Mutating a nanobody against an AraC family regulator

The target was an AraC family transcriptional regulator from Bacillales, possibly a single domain of it: MAIQYKLEQLNHVQLIGVLRKYESDDEMQKDIPSFWQKVNNDGVVDDLIELSNQTLSGMLGVILQKEDNHFDYFIGVPCDNSNNNDSHFNTLELSAHKYVVIDAKGKVPEAIKSIMPKIYQELLPQAKFKTIRAPMFEHYLPGNTQSNDYITEIWIPIEVQTKD

The starting binder was a nanobody: QVQLQESGGGLVQPGGSLRLSCAASGFTLRDYNTYWVRQAPEKGLEWVSTISLIAGSPYYADSVKGRFTVSRDNAKNTLYLQMNSLKPEDAAQYYCAKDGDNEDPRGYGYRGQGTQVTVSS

The predicted pose of the binder on its target:
Amino acid sequence: MAIQYKLEQLNHVQLIGVLRKYESDDEMQKDIPSFWQKVNNDGVVDDLIELSNQTLSGMLGVILQKEDNHFDYFIGVPCDNSNNNDSHFNTLELSAHKYVVIDAKGKVPEAIKSIMPKIYQELLPQAKFKTIRAPMFEHYLPGNTQSNDYITEIWIPIEVQTKD
Amino acid sequence: QVQLQESGGGLVQPGGSLRLSCAASGFTLRDYNTYWVRQAPEKGLEWVSTISLIAGSPYYADSVKGRFTVSRDNAKNTLYLQMNSLKPEDAAQYYCAKDGDNEDPRGYGYRGQGTQVTVSS
């Protein structure tokens, strides 16, 4: 079954949210569920939603590859530049990029775990675009993450390749 | 010009090991997703593994998980495939590839000439 995707442009955007730092991809992947649970339980989601400028609705989980294979994970929303008055929150700048956007349909996290290997096995090797070294993110749309019809969007930064 | 050159294939007994190399020139490996694929006689290309440039962890086909390990040496601009516990069904021409040229109907348009792995008792 071919993976469906769309191409999107996202202009420069500031995000406001919370960040955790990790020494490896494996450490980050193991901790992400706990990090989301804390953010949900502490009422942080409600606070962030009120700050959102709705450039993208819902919440973003952003993966940042750092030097020496360290990783940061950032949970946040798009915001206006004047919103960073709370020392509890961090800001993150996303430069303008094109993205390939893939729908992960189904319950979180199973839908995401199922589609990710297929993206790197089936979609990317055949695409006219290449991925670039810039933050990728999960876009959690409003709705019930435990529904079989729920959509998480996976946003992977790209550049469109031209034949030389 | 973009080139990929695989080496390290050979004849090995079942249960044996081989390490394949893929030397890249004309582009920087770390800026691309890179792949190992293989083709057995009279079969299509089979995906083996991916190293993603964005995420640190490689992906593997179920048939090779736990037996094969992919790695990249950025200083040498070289991709490696360590193959352990080889089985007869692993016998194939092995290719490395970078993000594809979608004009190749099989995908994996930028790939080398391959290196042969033969597993026989």

Residues are numbered sequentially along each chain, not by an antibody scheme. Every structure and outcome here was computed, and no affinity was measured.

The nanobody sat against a target helix and the stretch following it. Binder N33, T50, S52 and Y59 gathered around target Y120, while binder Y35 and Y108 rested on target P125. In CDR2, L53 lay along target T131, I132 and R133, I54 reached target M136 and P157, and S57 hydrogen-bonded to target D25. Each step was built on and compared with the baseline, the best design so far.

Step 1 was Y35F/L53K/Y59E. Y35 in CDR1 had touched target P125, L53 target T131 to R133, and Y59 in CDR2 target M116, P117 and Y120. Predicted binding was greatly reduced, and no reliable pose emerged. Placing charges on largely nonpolar contacts was a plausible cause, though no mutation was isolated.

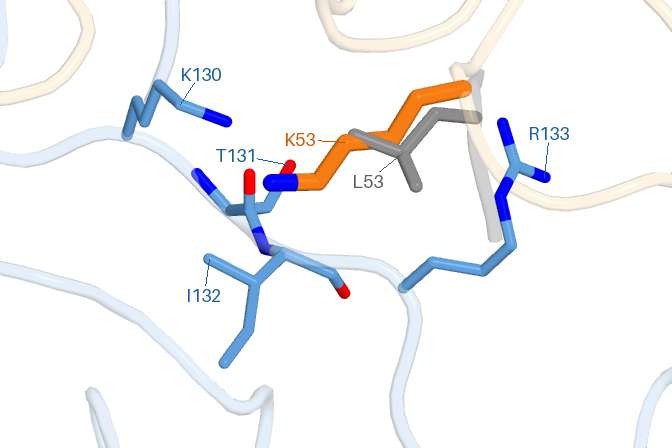
L53K laid onto the earlier pose by target K130 to R133, with the old side chain gray, the new one orange and target residues blue. Here and below, any dashes link polar atoms that lie close in one sampled model; the text counts only contacts that most of the models share.

Step 2 tried D31E/R106K. The backbone of D31 in CDR1 had hydrogen-bonded to target K130, and R106 in CDR3 had grazed target Q126. The pair was predicted to be neutral, so the baseline stayed. E31 only brushed target K130 and R133, K106 had no lasting contact, and binder Y108 lost its hydrogen bond to target Q121. Neither lost bond appeared essential.

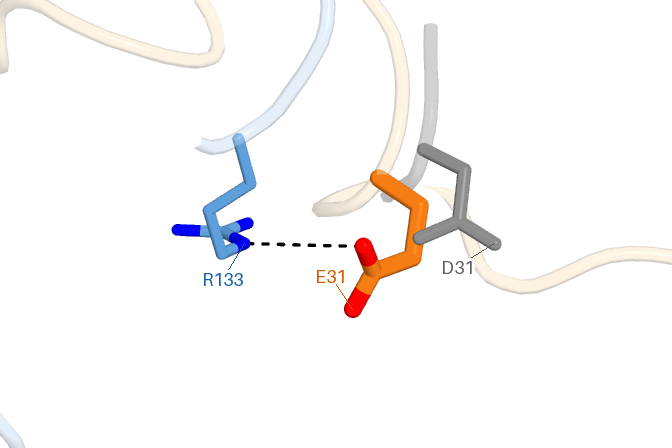
D31E beside target R133.

Step 3 combined R30S/Y35R/E103D. R30 in CDR1 had made a backbone hydrogen bond to target R133, Y35 had covered target P125, and E103 in CDR3 had formed a salt bridge with target K163. Computed binding went down sharply. The variant could not be placed with confidence; a long, charged arginine may have suited the surface near P125 poorly.

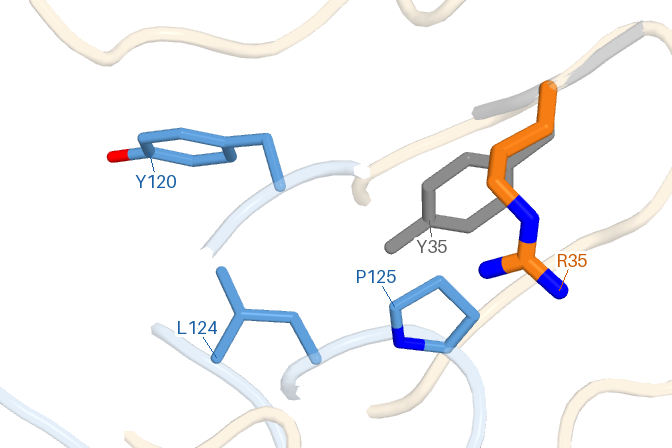
Y35R laid onto the earlier pose, with target Y120, L124 and P125.

In step 4, L53V/Y59M changed the leucine along target T131 to R133 and the tyrosine against target M116, P117 and Y120. It badly underperformed in silico and gave no dependable pose. Both replacements were hydrophobic, suggesting that length or shape also mattered in at least one position.

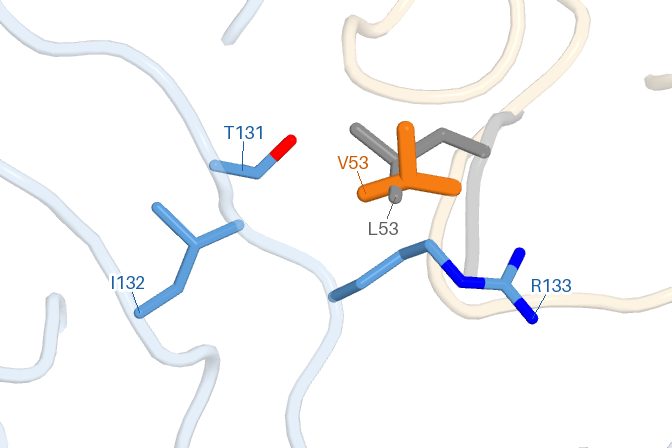
L53V with target T131, I132 and R133.

Step 5 made T50E/G56Y in CDR2. T50 had leaned on target Y120 and hydrogen-bonded to its backbone, while G56 had skimmed target D25 and F71. The mutations were predicted to impair binding severely, and the pose became uncertain. A carboxylate crowded against Y120, or a ring where there had been no side chain, could have been responsible.

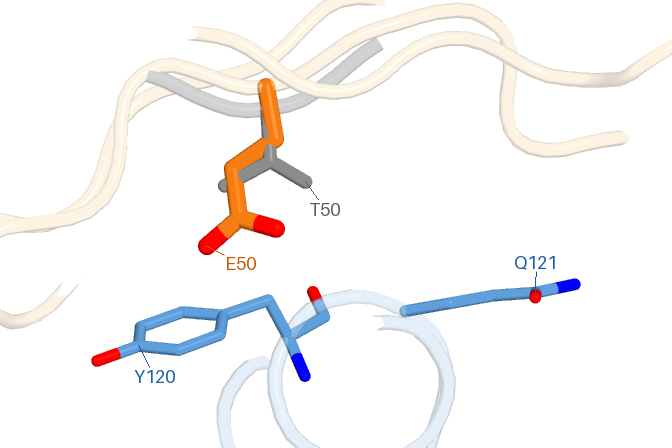
T50E laid onto the earlier pose near target Y120 and Q121.

Step 6, still from the starting design, was P105E/R106K in CDR3. P105 had no persistent target contact, and R106 lay at the edge of target Q126. Predicted binding was improved, and this became the baseline. E105 found no steady partner, and K106 lightly touched target P125, Q126 and K128. Binder R30 gained a hydrogen bond to target Q65 and packing against R133, and binder I54 reached target T131, but binder R30, D31 and L53 lost backbone hydrogen bonds. These mixed changes did not clearly explain the gain.

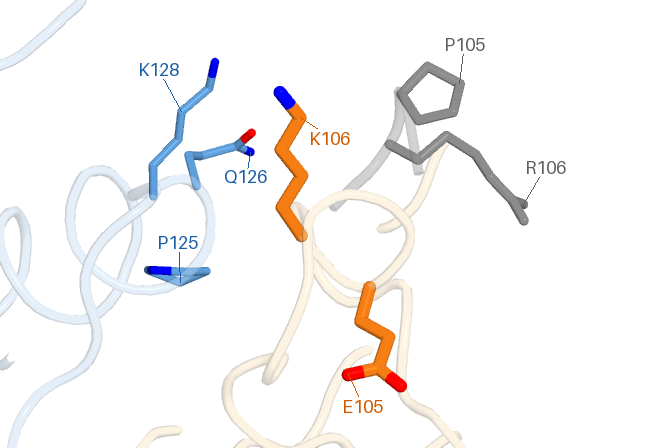
P105E/R106K near target P125, Q126 and K128, with the old binder laid onto the new pose.

Step 7 introduced T28S/Y108F. T28 in CDR1 had no regular partner; Y108 in CDR3 had rested on target P125 and hydrogen-bonded to the backbone of Q121. Computed binding went up, and both mutations were kept. S28 stayed free and F108 still met P125, so the ring apparently sufficed without its hydroxyl. Binder R30 traded its bond to target Q65 for the earlier one to R133, and binder S57 lost a bond to target D26.

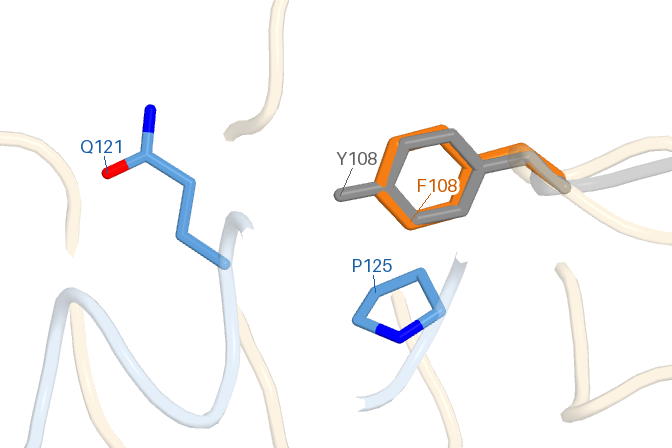
Y108F with target Q121 and P125.

Step 8 was L53I/Y59R, replacing the residues that lay on target T131 to R133 and on the target helix at M116, P117 and Y120. It was predicted to be strongly deleterious, with no trustworthy pose. Isoleucine branches closer to the backbone than leucine, and arginine exchanges a ring for a charge; either might have spoiled the fit.

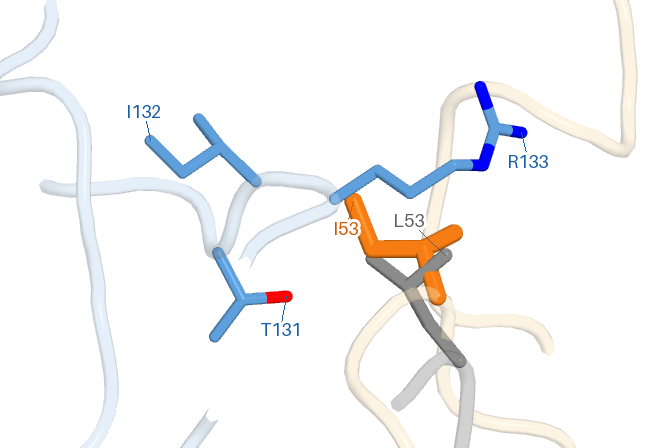
L53I alongside target T131, I132 and R133.

Step 9 tested D31N alone. By now D31 formed a salt bridge with target R133. Predicted binding was essentially unchanged, and D31 was retained. The uncharged amide only grazed R133, implying that the salt bridge contributed little overall.

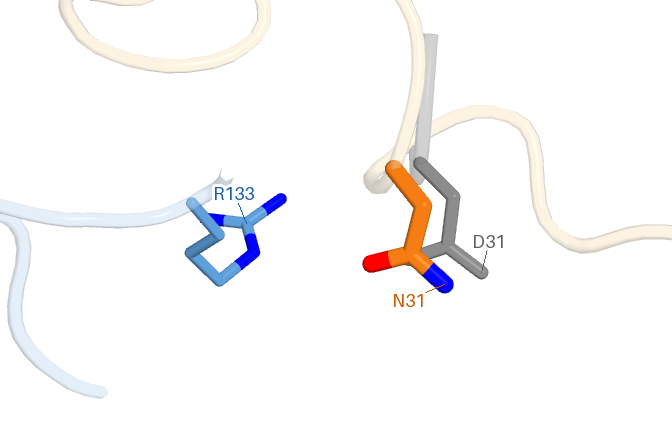
D31N next to target R133.

Step 10 brought R30L/Y59T/D99I. R30 had lain against target R133, Y59 against target M116, P117 and Y120, and D99 in CDR3 had just reached target L124 and P125. Computed binding fell steeply, leaving no convincing pose. Loss of the Y59 ring was a reasonable suspect, although the other mutations could have contributed.

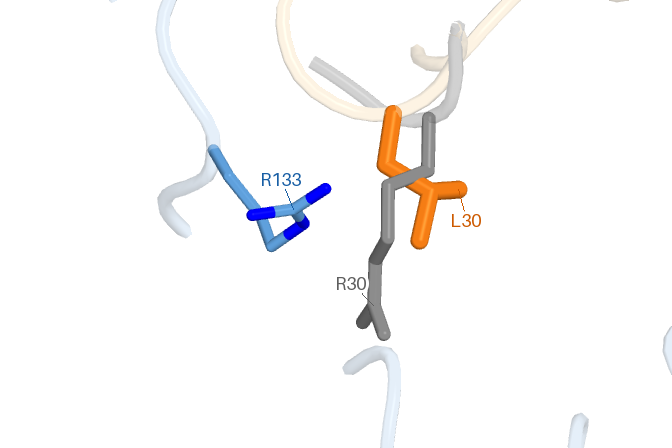
R30L laid onto the earlier pose beside target R133.

Step 11 paired R30S/A55G. R30 had held its positive charge close to target R133, and A55 in CDR2 had brushed target D25 and F71. The variant performed about the same in silico and was set aside. S30 kept the backbone bond to R133 and added another hydrogen bond, while G55 skimmed target Q65 and F71. Binder I54 gained a backbone bond to Q65 but left target T131 and P157, so gains and losses may have cancelled.

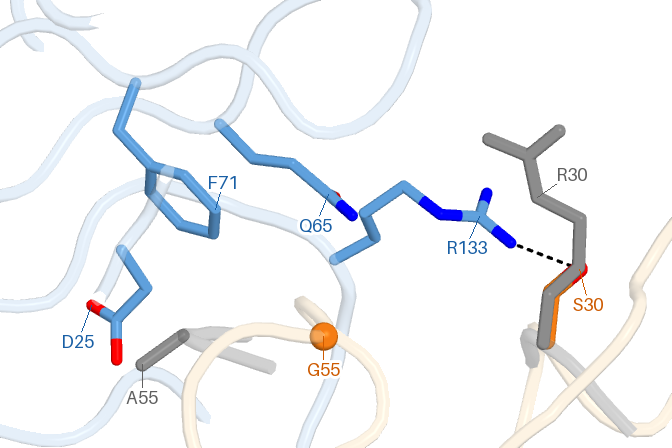
R30S/A55G with target D25, Q65, F71 and R133.

Step 12 was Y35N alone, removing a ring that had sat on target P125. The mutation was predicted to be beneficial and joined the baseline. N35 made only slight contact with target Y120, binder T50 lost its bond to the Y120 backbone, and binder K106 settled against target K128. The smaller residue perhaps let CDR3 sit more closely.

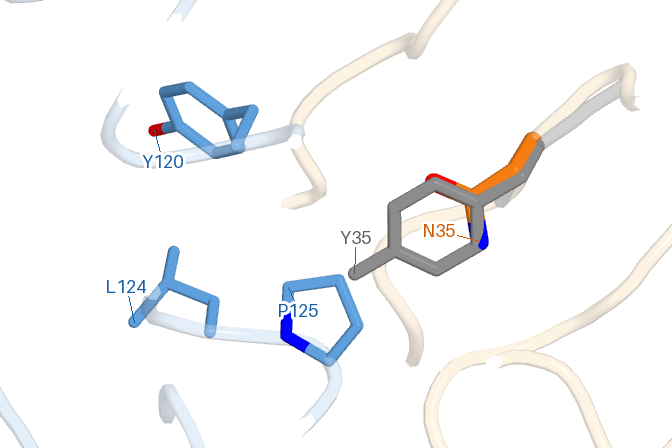
Y35N with target Y120, L124 and P125.

Step 13 applied N35Y/I54V/G107M. N35 had grazed target Y120, I54 had touched target T131, M136 and P157, and G107 in CDR3 had shared a backbone hydrogen bond with target P125. Predicted binding was greatly reduced. Y35 returned to P125, V54 kept only M136, and M107 lay against target E122 and P125 without the backbone bond. Binder K106 also lost its packing with target Q126 and K128. Reversing step 12, shortening residue 54 and enlarging the glycine could each have cost something.

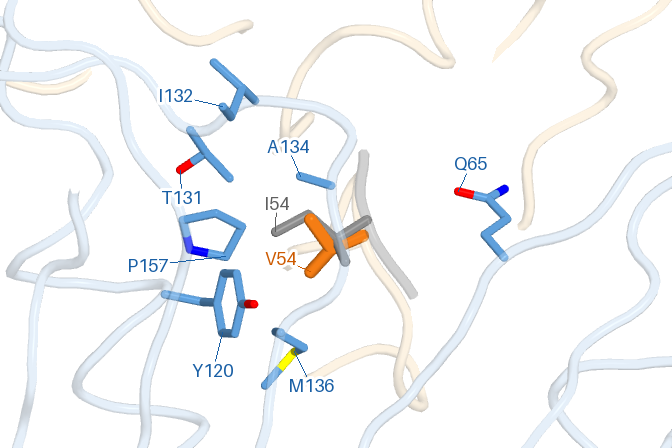
I54V among target Q65, Y120, T131, I132, A134, M136 and P157.

Step 14 made R30E/S52A/S57T. R30 had pressed against target R133, S52 had hydrogen-bonded to target Y120, and S57 to target D25. The variant outperformed the baseline in silico and replaced it. E30 kept the backbone bond to R133 without the like-charge pairing, and A52 touched Y120 with no hydrogen bond. T57 lost the backbone bond to D25 but kept the other and added packing. Relief of repulsion and closer packing were both plausible contributors.

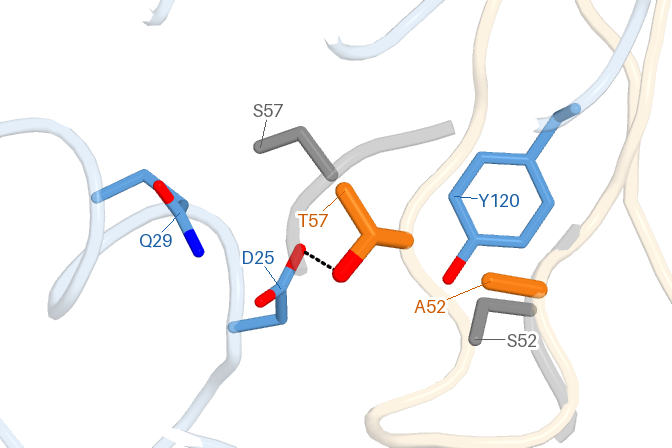
S52A/S57T with target D25, Q29 and Y120.

Step 15 was the reversion A52S, at the alanine resting on target Y120. Computed binding went down, so A52 stayed. Serine had restored the hydrogen bond to Y120, and binder I54 and K106 gained contacts with target T131 and A127, respectively. Shielding the hydroxyl from water may have cost more than those contacts repaid.

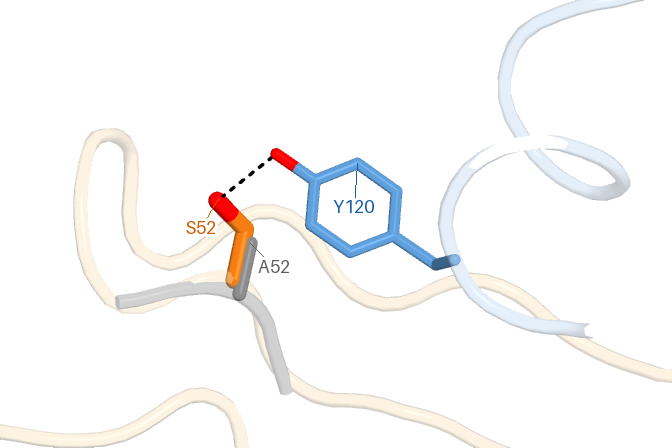
A52S beside target Y120.

The best design came from step 14 and carried T28S/R30E/Y35N/S52A/S57T/P105E/R106K/Y108F. Its interface was confidently modelled, and its predicted binding was far better than at the start.

Final sequence: QVQLQESGGGLVQPGGSLRLSCAASGFSLEDYNTNWVRQAPEKGLEWVSTIALIAGTPYYADSVKGRFTVSRDNAKNTLYLQMNSLKPEDAAQYYCAKDGDNEDEKGFGYRGQGTQVTVSS

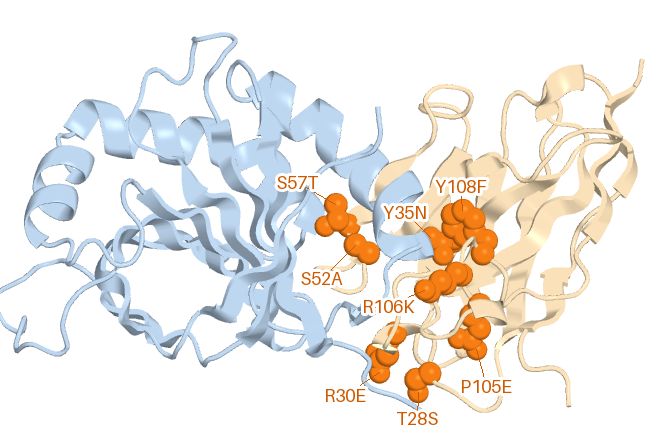
The whole final complex, with the target pale blue, the binder pale orange and side chains that differ from the start as orange spheres.

The predictions favored a binder that surrounded target Y120 with N33, T50, a small nonpolar A52 and an aromatic Y59. They also favored keeping hydrophobic L53 along target T131 to R133 and I54 against target M136 and P157. Target P125 was well served by the F108 ring and the G107 backbone, with asparagine preferred to tyrosine at binder position 35. Acidic E30 near target R133 and the T57 hydroxyl at target D25 belonged to the best combination, though neither was tested alone.

The predictions argued against replacing binder L53 or Y59, shortening I54, putting charge at 35 or 50, or adding bulk at G56 or G107, although all of those warnings came from combined mutations. Polar contacts alone were a poor guide: the D31 salt bridge appeared dispensable, and predicted binding was better without the hydrogen-bonding serine at 52.